# Designing an antibody Fv against a Verticillium stress responsive A/B barrel domain-containing protein

Target sequence: MTINRITLFKIAKDEDRATLLGFYKTMQQTALKDGKPYILGVKAGVAAPNPRDQGYTVAVQSTFASTEDMAFYDNECAGHAKLKAFVKTVHEGAMMVYFENALE

Starting Fv, numbered sequentially along its heavy (H:) and light (L:) chains: VH: QVQLQQSGPEVVKPGASVKMSCKASGYTLAYYEMHWVRQKPGQGLDWIGYIFPYNGKIDYDEKFKGKATLTSDTSTSTAYMELSSLRSEDTAVYYCAREEFEDIIPLGFGYWGQGTLVTVSS VL: DIVMTQSPDSLAVSLGERVTMNCKSSQSLFSSKDLNNLLAWYQQKPGQSPKLLIYWGTNRLSGVPDRFSGSGSGTDFTLTISSVQAEDVAVYYCQQHLSGVTFGGGTKLEIK

Co-folded model of the target and the binder:
């Protein structure tokens, strides 16, 4: 079953948000598992300000073929590790949830 | 597989310095914090400090400021700790350890080196 | 500085008994940035490096036997071994990593 992942970041500076989006722009094509792309989809953007945003400024939607592929993304993927090293230096909080589509 | 291989035991005299290494394999050294921990014989664990090679950030526990110096060389995937002005009470096993993250949230130290025994004797 | 206090200093139990050990911090370990308690538990067997068991106070690391569990929040944390095995002989350390890093003094577990 396809795994859907939502990640929200609190990133205060415009330049840091742009840098983060740059990592996501190429992630689907450049993140490899056994030499092959494995991420099914990545969409990301700067969050539009609104009273309910609770300070989150970047939103990311990503999809994986399985929880095993998502675990690889989190624990072994070199491209994601580089993104995370950057995020560690600039974030003021994050959250992540993942799910299988319950509407099918 | 992630491995941290530390340099061999050291026997030194009081007042000397020692520089030990922690060679990382199975991951990119730059992207993770490397922590150092002291364990005196028969005693508990004392945090020394860390280095984050990605941006060069270093922090020390107050009692090790001026005593320990942390460096890294990402081209050789090796972290280093130098201890200066050694005294007999500095005799201990010194560990390197990598901090683990779930995404960007720290978990604790998931991978440890085997330890480097430093013996300070006159 | 955050002070970490573990109790008891040591205990001896029979095989199969339930073991509980405590860790207290001088201030809350809840991180508003990370939305978790930054408290970890380690096992150190004689002659070995420490091994991470529990993170965020309650989460068991993959590969750690089900008999190990963590509980608590804020300033009071507990490690429980539901049925002690011979291989569980070790010193157990808690660790805060909210502000710098501080280890507790350890609890030594022995089989009588």
């Amino acid at each position: 079953m396809t795994i859907n992942r939502i990640t929200l970041f609190k990133i205060a500076k415009d330049e840091d948000r742009a840098t983060l989006l740059g990592f996501y722009k190429t992630m689907q094509q450049t993140a490899l598992k056994d030499g092959k792309p494995y991420i099914l989809g990545v969409k990301a953007g700067v969050a539009a300000p609104n009273p309910r945003d609770q300070g989150y400024t970047v939103a990311v939607q990503s999809t994986f073929a399985s929880t095993e592929d998502m675990a690889f993304y989190d624990n072994e993927c070199a491209g994601h590790a580089k993104l995370k090293a950057f995020v560690k230096t600039v974030h003021e909080g994050a959250m992540m949830v993942y799910f299988e589509n319950a509407l099918e | 597989q992630v491995q941290l291989q530390q340099s061999g035991p050291e026997v030194v005299k009081p007042g000397a310095s020692v520089k030990m290494s922690c060679k990382a394999s199975g991951y990119t050294l730059a992207y993770y914090e490397m922590h150092w921990v002291r364990q005196k014989p028969g005693q508990g664990l004392d945090w020394i400090g860390y280095i984050f090679p990605y941006n060069g950030k270093i922090d020390y526990d107050e009692k090790f400021k001026g005593k320990a110096t942390l460096t890294s060389d990402t081209s050789t995937s090796t972290a280093y700790m130098e201890l200066s002005s050694l005294r007999s009470e500095d005799t201990a096993v010194y560990y390197c350890a990598r901090e683990e993250f779930e995404d960007i949230i720290p978990l604790g130290f998931g991978y440890w080196g085997q330890g480097t025994l430093v013996t300070v004797s006159s | 500085d955050i002070v970490m206090t573990q109790s008891p200093d040591s205990l001896a139990v029979s095989l199969g008994e339930r073991v509980t050990m405590n860790c207290k911090s001088s201030q809350s370990l809840f991180s508003s940035k990370d939305l978790n308690n930054l408290l970890a538990w380690y096992q150190q067997k004689p002659g070995q490096s420490p091994k991470l068991l529990i993170y965020w106070g309650t989460n068991r690391l993959s590969g750690v036997p089900d008999r190990f569990s963590g509980s608590g929040s804020g300033t009071d944390f507990t490690l429980t071994i539901s049925s002690v095995q011979a291989e569980d002989v070790a010193v157990y350390y808690c660790q805060q990593h909210l502000s710098g890093v501080t280890f507790g003094g350890g609890t030594k577990l022995e089989i009588k």

All structures and changes in binding described here come from computation, not from measurement.

## The helix face, the loop and the strand

Problem: What does H:F52W, in CDR-H2, do to the starting design?

Solution: It is predicted to weaken binding. H:F52 rests on A85 and K88 of a target helix, and tryptophan extends this to T89. H:F101 gains a backbone hydrogen bond to target K84, but H:I104 leaves target F9, which may cost more than is gained.

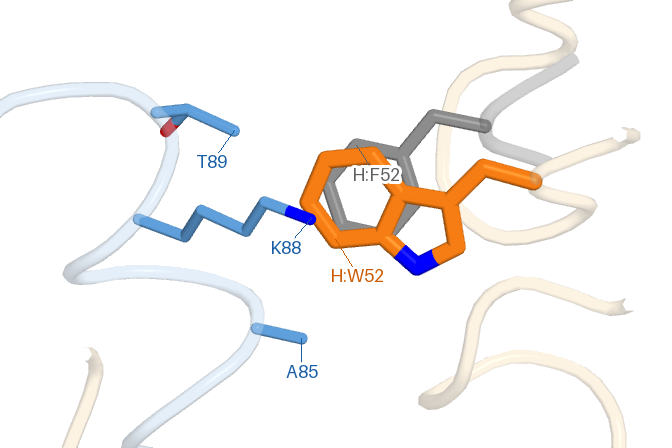
H:F52W beside target A85, K88 and T89, with the old side chain gray, the new one orange and target residues blue. Dashes in these pictures mark polar contacts in a single prediction; the text goes by what most predictions agree on, which may be fewer bonds.

Problem: How does L:D34Y, in CDR-L1, compare?

Solution: Predicted binding is essentially unchanged. Aspartate only grazes H91 in a target loop, while tyrosine lies against it. That contact seems to add little, and the starting design stays.

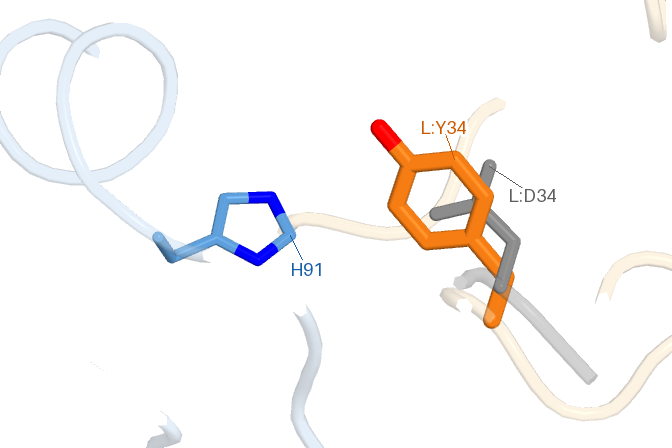
L:D34Y beside target H91.

Problem: What follows from H:I105F, in CDR-H3?

Solution: It is predicted to stabilize the complex. Isoleucine has no lasting target contact, whereas phenylalanine reaches the target strand at A94, M95 and M96. Covering this nonpolar patch plausibly outweighs H:F52 slipping off target K88. This becomes the best design so far.

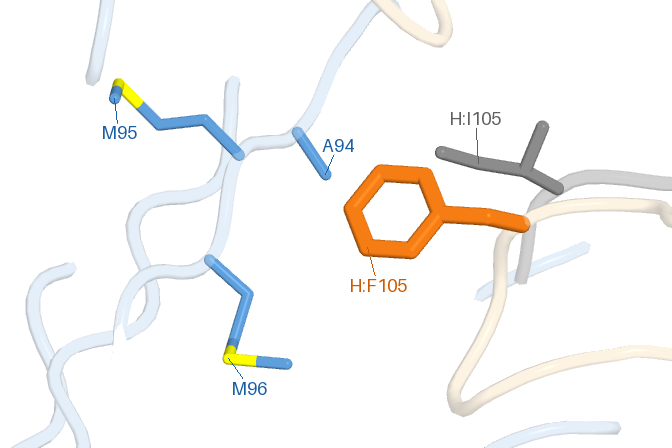
H:I105F beside target A94, M95 and M96.

Problem: On that background, how do H:F52W and L:D34L fare together?

Solution: The pair is computed to be unfavorable. Tryptophan adds target K88 to its contacts, while leucine, like aspartate, only brushes target H91. H:E33 and H:E99 gain salt bridges to K88, but H:Y31 loses its backbone hydrogen bond there and H:I104 leaves target K84. Neither edit can be blamed alone.

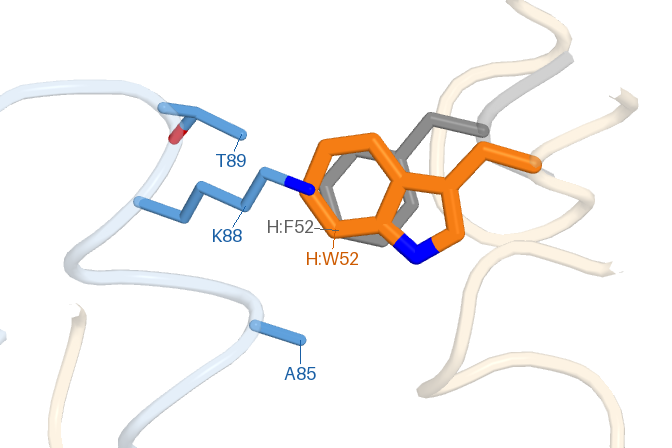
H:F52W beside target A85, K88 and T89.

## CDR-H1 and the target helix

Problem: What happens with H:Y31E?

Solution: The variant is predicted to bind more weakly. Tyrosine lies across target A81, K82 and A85. Glutamate keeps the backbone hydrogen bond to target K88 but packs only on A81, and the salt bridge from H:D103 to target R5 disappears. A charged side chain seems a poor substitute for a ring covering small alanines.

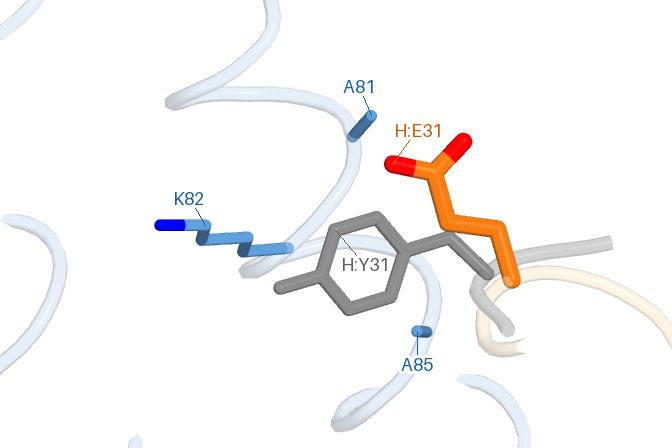
H:Y31E beside target A81, K82 and A85.

Problem: And the opposite charge, H:Y31K?

Solution: It is predicted to destabilize the complex greatly. Lysine also keeps only target A81, the backbone bond to target K88 goes, and H:Y54 leaves target T89. Lost packing probably hurts with either charge, and the nearby target lysines may also repel this one.

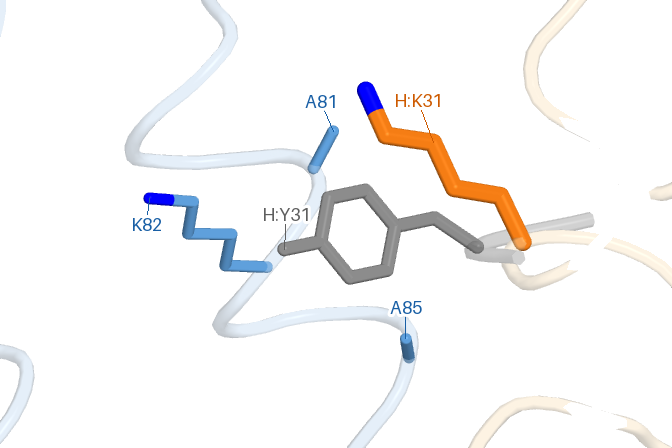
H:Y31K beside target A81, K82 and A85.

## CDR-H3 and the target strand

Problem: What do H:E102L and H:P106S do together?

Solution: They are predicted to strengthen binding greatly. H:E102 sits near the like charge of target D74; leucine removes that pairing and packs on target M96. Neither residue at H:106 holds a target contact. H:Y32 gains a hydrogen bond to the D74 backbone and packing on target K84, and the H:Q1 backbone bonds to target E76, while H:Y31 and H:F101 lose contacts with target K88.

Trading repulsion for nonpolar contact is a plausible explanation, but serine may also alter the loop's shape, so the credit belongs to the pair. Both are carried forward.

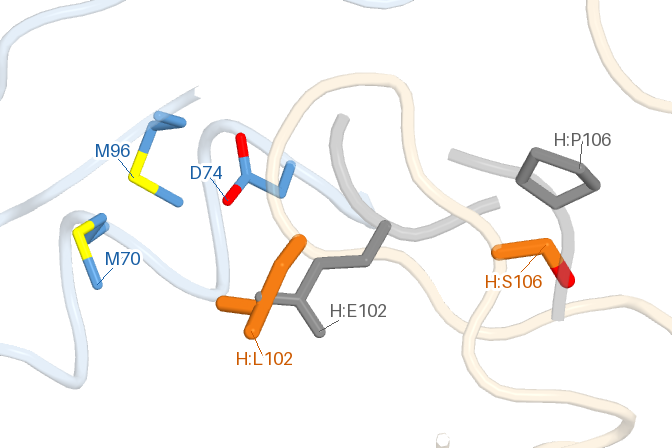
H:E102L and H:P106S, with target M70, D74 and M96.

Problem: What is the effect of H:F105S?

Solution: It is computed to be strongly unfavorable. Serine gives up the ring's hold on target A94 and M95, and the new contacts of H:Q1 and H:Y32 vanish. Gains elsewhere, including a salt bridge from H:E99 to target K88, do not compensate. Serine is probably too small and polar for this patch.

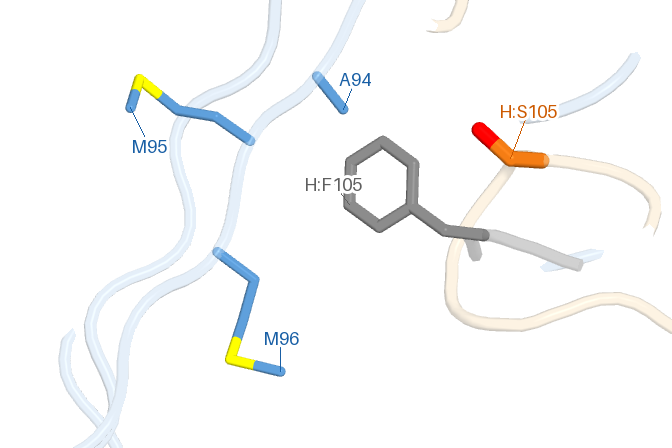
H:F105S beside target A94, M95 and M96.

Problem: What about H:L102N?

Solution: This edit is predicted to weaken binding. Leucine packs on target M96, but asparagine only skims M96 and D74, and H:Y32 loses its bond to the D74 backbone. Both side chains are neutral, which suggests that nonpolar contact matters here beyond the removal of charge.

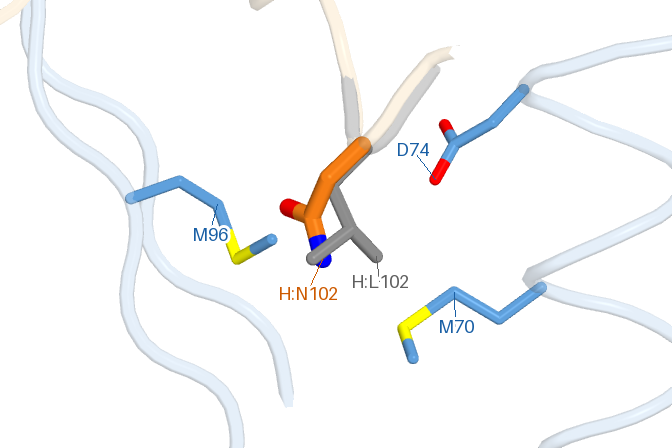
H:L102N beside target M70, D74 and M96.

## CDR-H1 and CDR-H2 along the helix

Problem: How does the complex respond to H:Y31H with H:F52N?

Solution: The variant is predicted to bind much more weakly. Histidine keeps target A81, K82 and A85 and adds a backbone bond to K88. Asparagine abandons A85 and K88, scarcely reaching T89. The binder shifts, losing the hydrogen bonds of H:Q1 and H:Y32. Losing the H:52 ring is a likely contributor, though the edits are not separated.

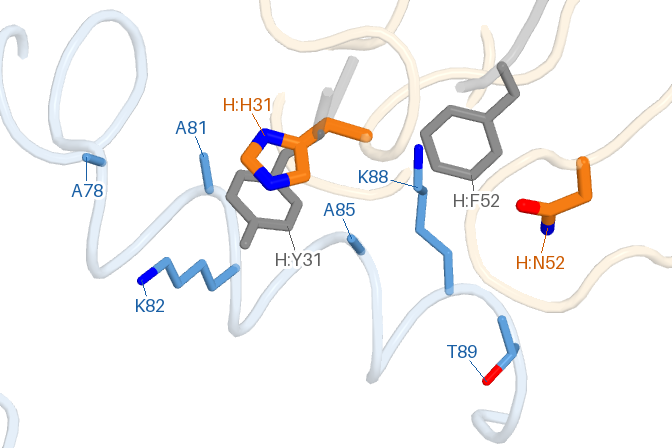
H:Y31H and H:F52N beside target A81, K82, A85, K88 and T89.

Problem: Where does H:Y31P lead?

Solution: It is predicted to destabilize the complex. Proline retains target A81 but not K82 or A85, and neighboring H:Y32 loses its bond to the target D74 backbone. Proline's compact ring probably cannot span the same surface.

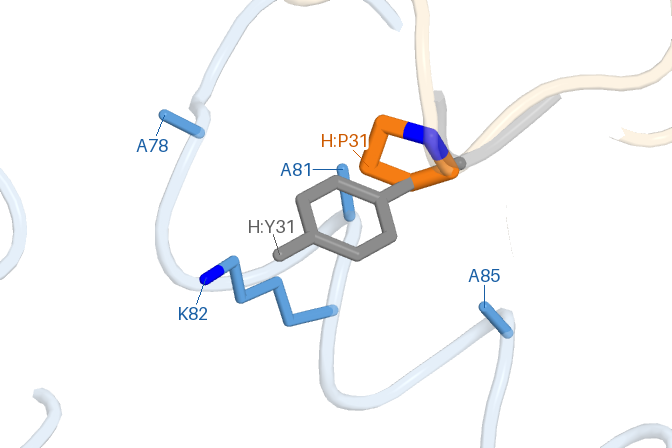
H:Y31P beside target A78, A81, K82 and A85.

Problem: What does H:F52W do in the best design so far?

Solution: Here it is predicted to strengthen binding, and it is carried forward. As in the starting design, tryptophan keeps target A85 and K88 and adds T89, but now nothing is lost elsewhere. Both earlier variants with this edit cost H:I104 a contact. The edited CDR-H3 may accommodate the larger ring better, so an edit's value can depend on its background.

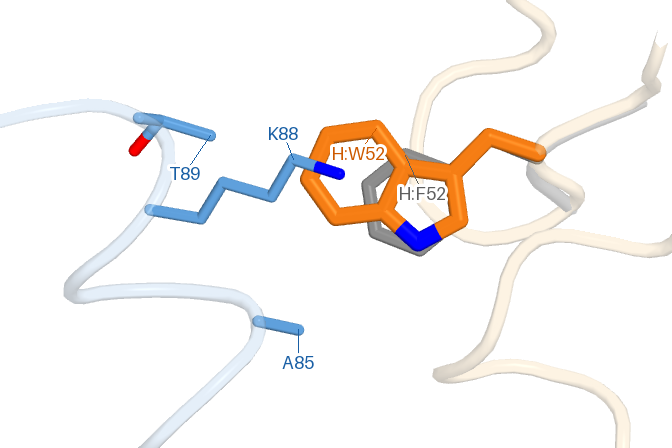
H:F52W beside target A85, K88 and T89.

Problem: What comes of H:Y31Q?

Solution: It is computed to be highly unfavorable. Glutamine keeps target A81 but exchanges K82 and A85 for E76, hydrogen bonding to its backbone. H:Q1 and H:Y32 lose their hydrogen bonds, and H:Y54 leaves target F86. One new polar contact apparently cannot replace the tyrosine's packing.

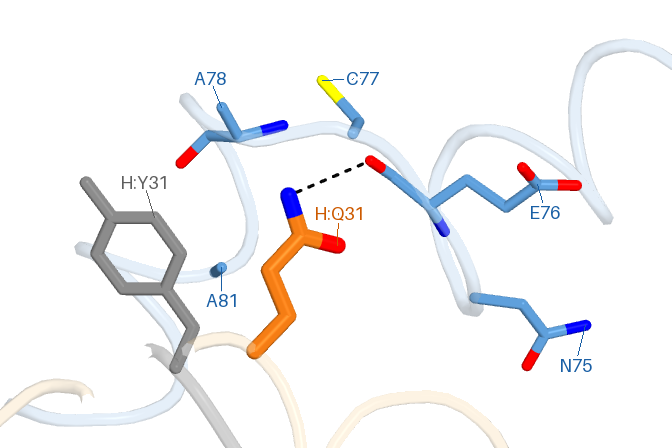
H:Y31Q near target N75, E76 and A81, with the old binder laid onto the new pose.

## The strands and the region around target D74

Problem: How does H:F105M compare?

Solution: The edit is computed to be about neutral. Methionine covers target M95 and M96 rather than A94 and M95, while H:Y54 loses target F86 and H:D103 loses M96. Given the isoleucine and serine results, a nonpolar side chain with enough reach seems to matter more than aromaticity. Phenylalanine stays.

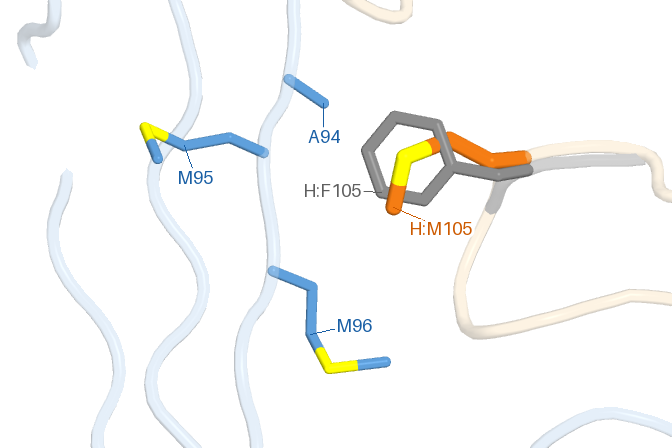
H:F105M beside target A94, M95 and M96.

Problem: What do H:Y32R and H:W52N do together?

Solution: They are predicted to weaken binding sharply. Arginine gives up tyrosine's bond to the target D74 backbone and its packing on A81 and K84, only grazing D74 and N75. Asparagine loses all of tryptophan's contacts, and H:R98 stops bonding to target N75. Two aromatic contacts go at once, so their shares are unknown.

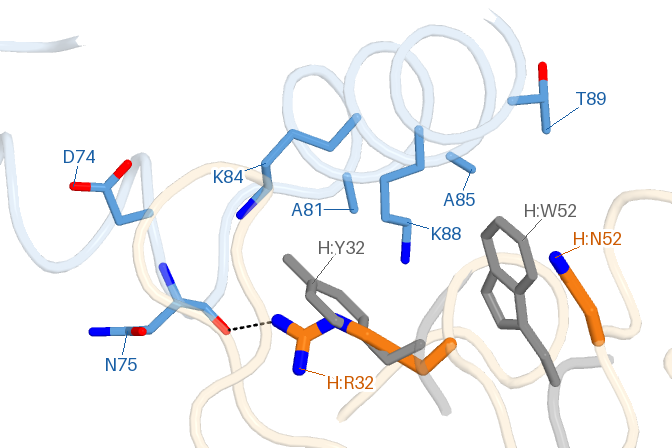
H:Y32R and H:W52N, with target D74, N75, A81, K84, A85, K88 and T89.

Problem: What results from H:I104Y?

Solution: The variant is predicted to bind more weakly. Isoleucine nestles among target F9, K84, V87, H91 and A94. Tyrosine keeps F9 and K84 but turns toward T7, H80 and L83, hydrogen bonding to target Y24 and H80. Backbone bonds from H:D103 to K84 and from L:K33 to A94 disappear, suggesting that the larger ring disturbs the surrounding fit.

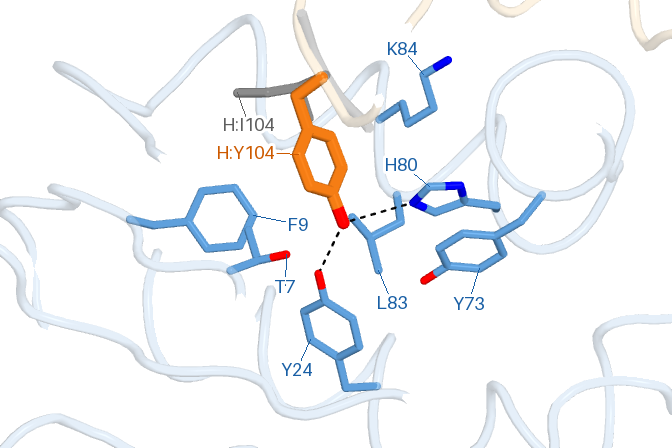
H:I104Y among target T7, F9, Y24, H80, L83 and K84.

Problem: How does H:F101H fare?

Solution: Predicted binding hardly changes. Histidine preserves the backbone bond to target N75, adds packing on D74 and hydrogen bonds to K84, while H:D103 leaves target M96. The contacts do not clearly explain why these additions bring no gain. Phenylalanine is retained.

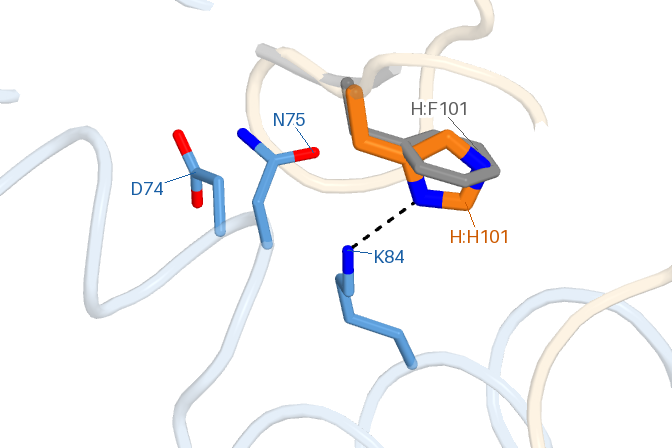
H:F101H beside target D74, N75 and K84.

Problem: What happens when H:Y32W accompanies H:R98N?

Solution: The pair is predicted to destabilize the complex. Tryptophan packs on target N75 and A81 but loses K84 and the bond to the D74 backbone. Asparagine makes neither of arginine's hydrogen bonds to N75, and H:I104 leaves target V87. The lost hydrogen bonds may explain the result, though neither edit is tested alone.

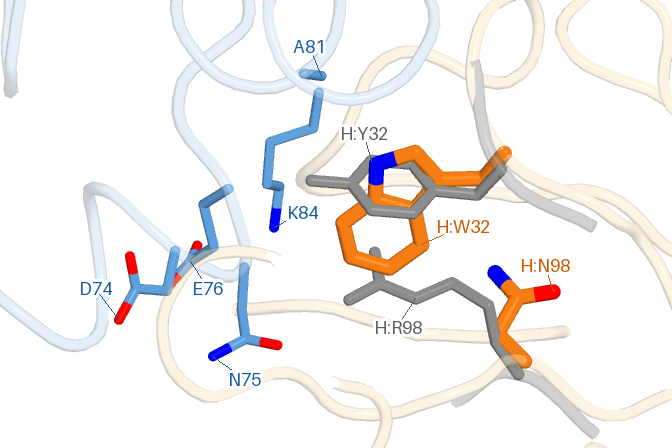
H:Y32W and H:R98N, with target D74, N75, A81 and K84.

## What this target wants from a binder

The best design overall carries H:F52W, H:E102L, H:I105F and H:P106S. It is predicted to bind much more tightly than the start, with a confidently modelled interface.

Its sequence: VH: QVQLQQSGPEVVKPGASVKMSCKASGYTLAYYEMHWVRQKPGQGLDWIGYIWPYNGKIDYDEKFKGKATLTSDTSTSTAYMELSSLRSEDTAVYYCAREEFLDIFSLGFGYWGQGTLVTVSS VL: DIVMTQSPDSLAVSLGERVTMNCKSSQSLFSSKDLNNLLAWYQQKPGQSPKLLIYWGTNRLSGVPDRFSGSGSGTDFTLTISSVQAEDVAVYYCQQHLSGVTFGGGTKLEIK

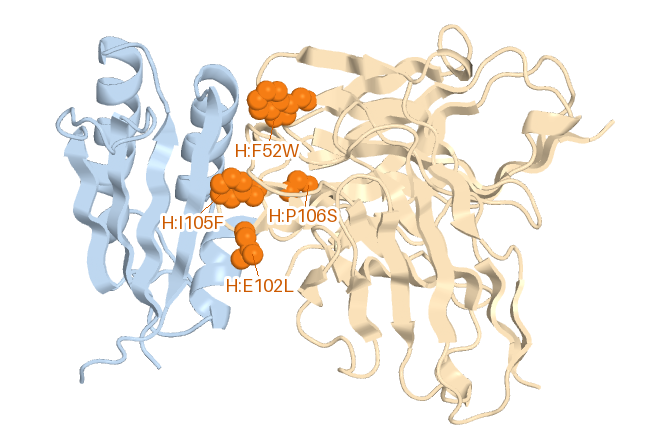
The whole final complex, with the target pale blue, the binder pale orange and the side chains that differ from the start as orange spheres.

The predictions favor aromatic cover along the target helix from A81 to T89: tyrosine at H:31, alongside H:Y54, and a ring at H:52, where tryptophan helps only with the fully edited CDR-H3. On the strands, they favor nonpolar side chains that fit: leucine at H:102 against target M96, isoleucine at H:104 against F9 and A94, and phenylalanine or methionine at H:105 against M95.

Polar contacts complete the modelled interface, with H:Y32 bonding to the target D74 backbone, H:R98 to N75 and H:D103 to R5. H:101 tolerates histidine, and L:34 tolerates tyrosine in the starting design.

The predictions argue against charged side chains, glutamine or proline at H:31, small polar residues at H:102 and H:105, and tyrosine at H:104. They also suggest avoiding asparagine at H:52 and an acid at H:102 beside target D74, although both lessons rest on paired edits.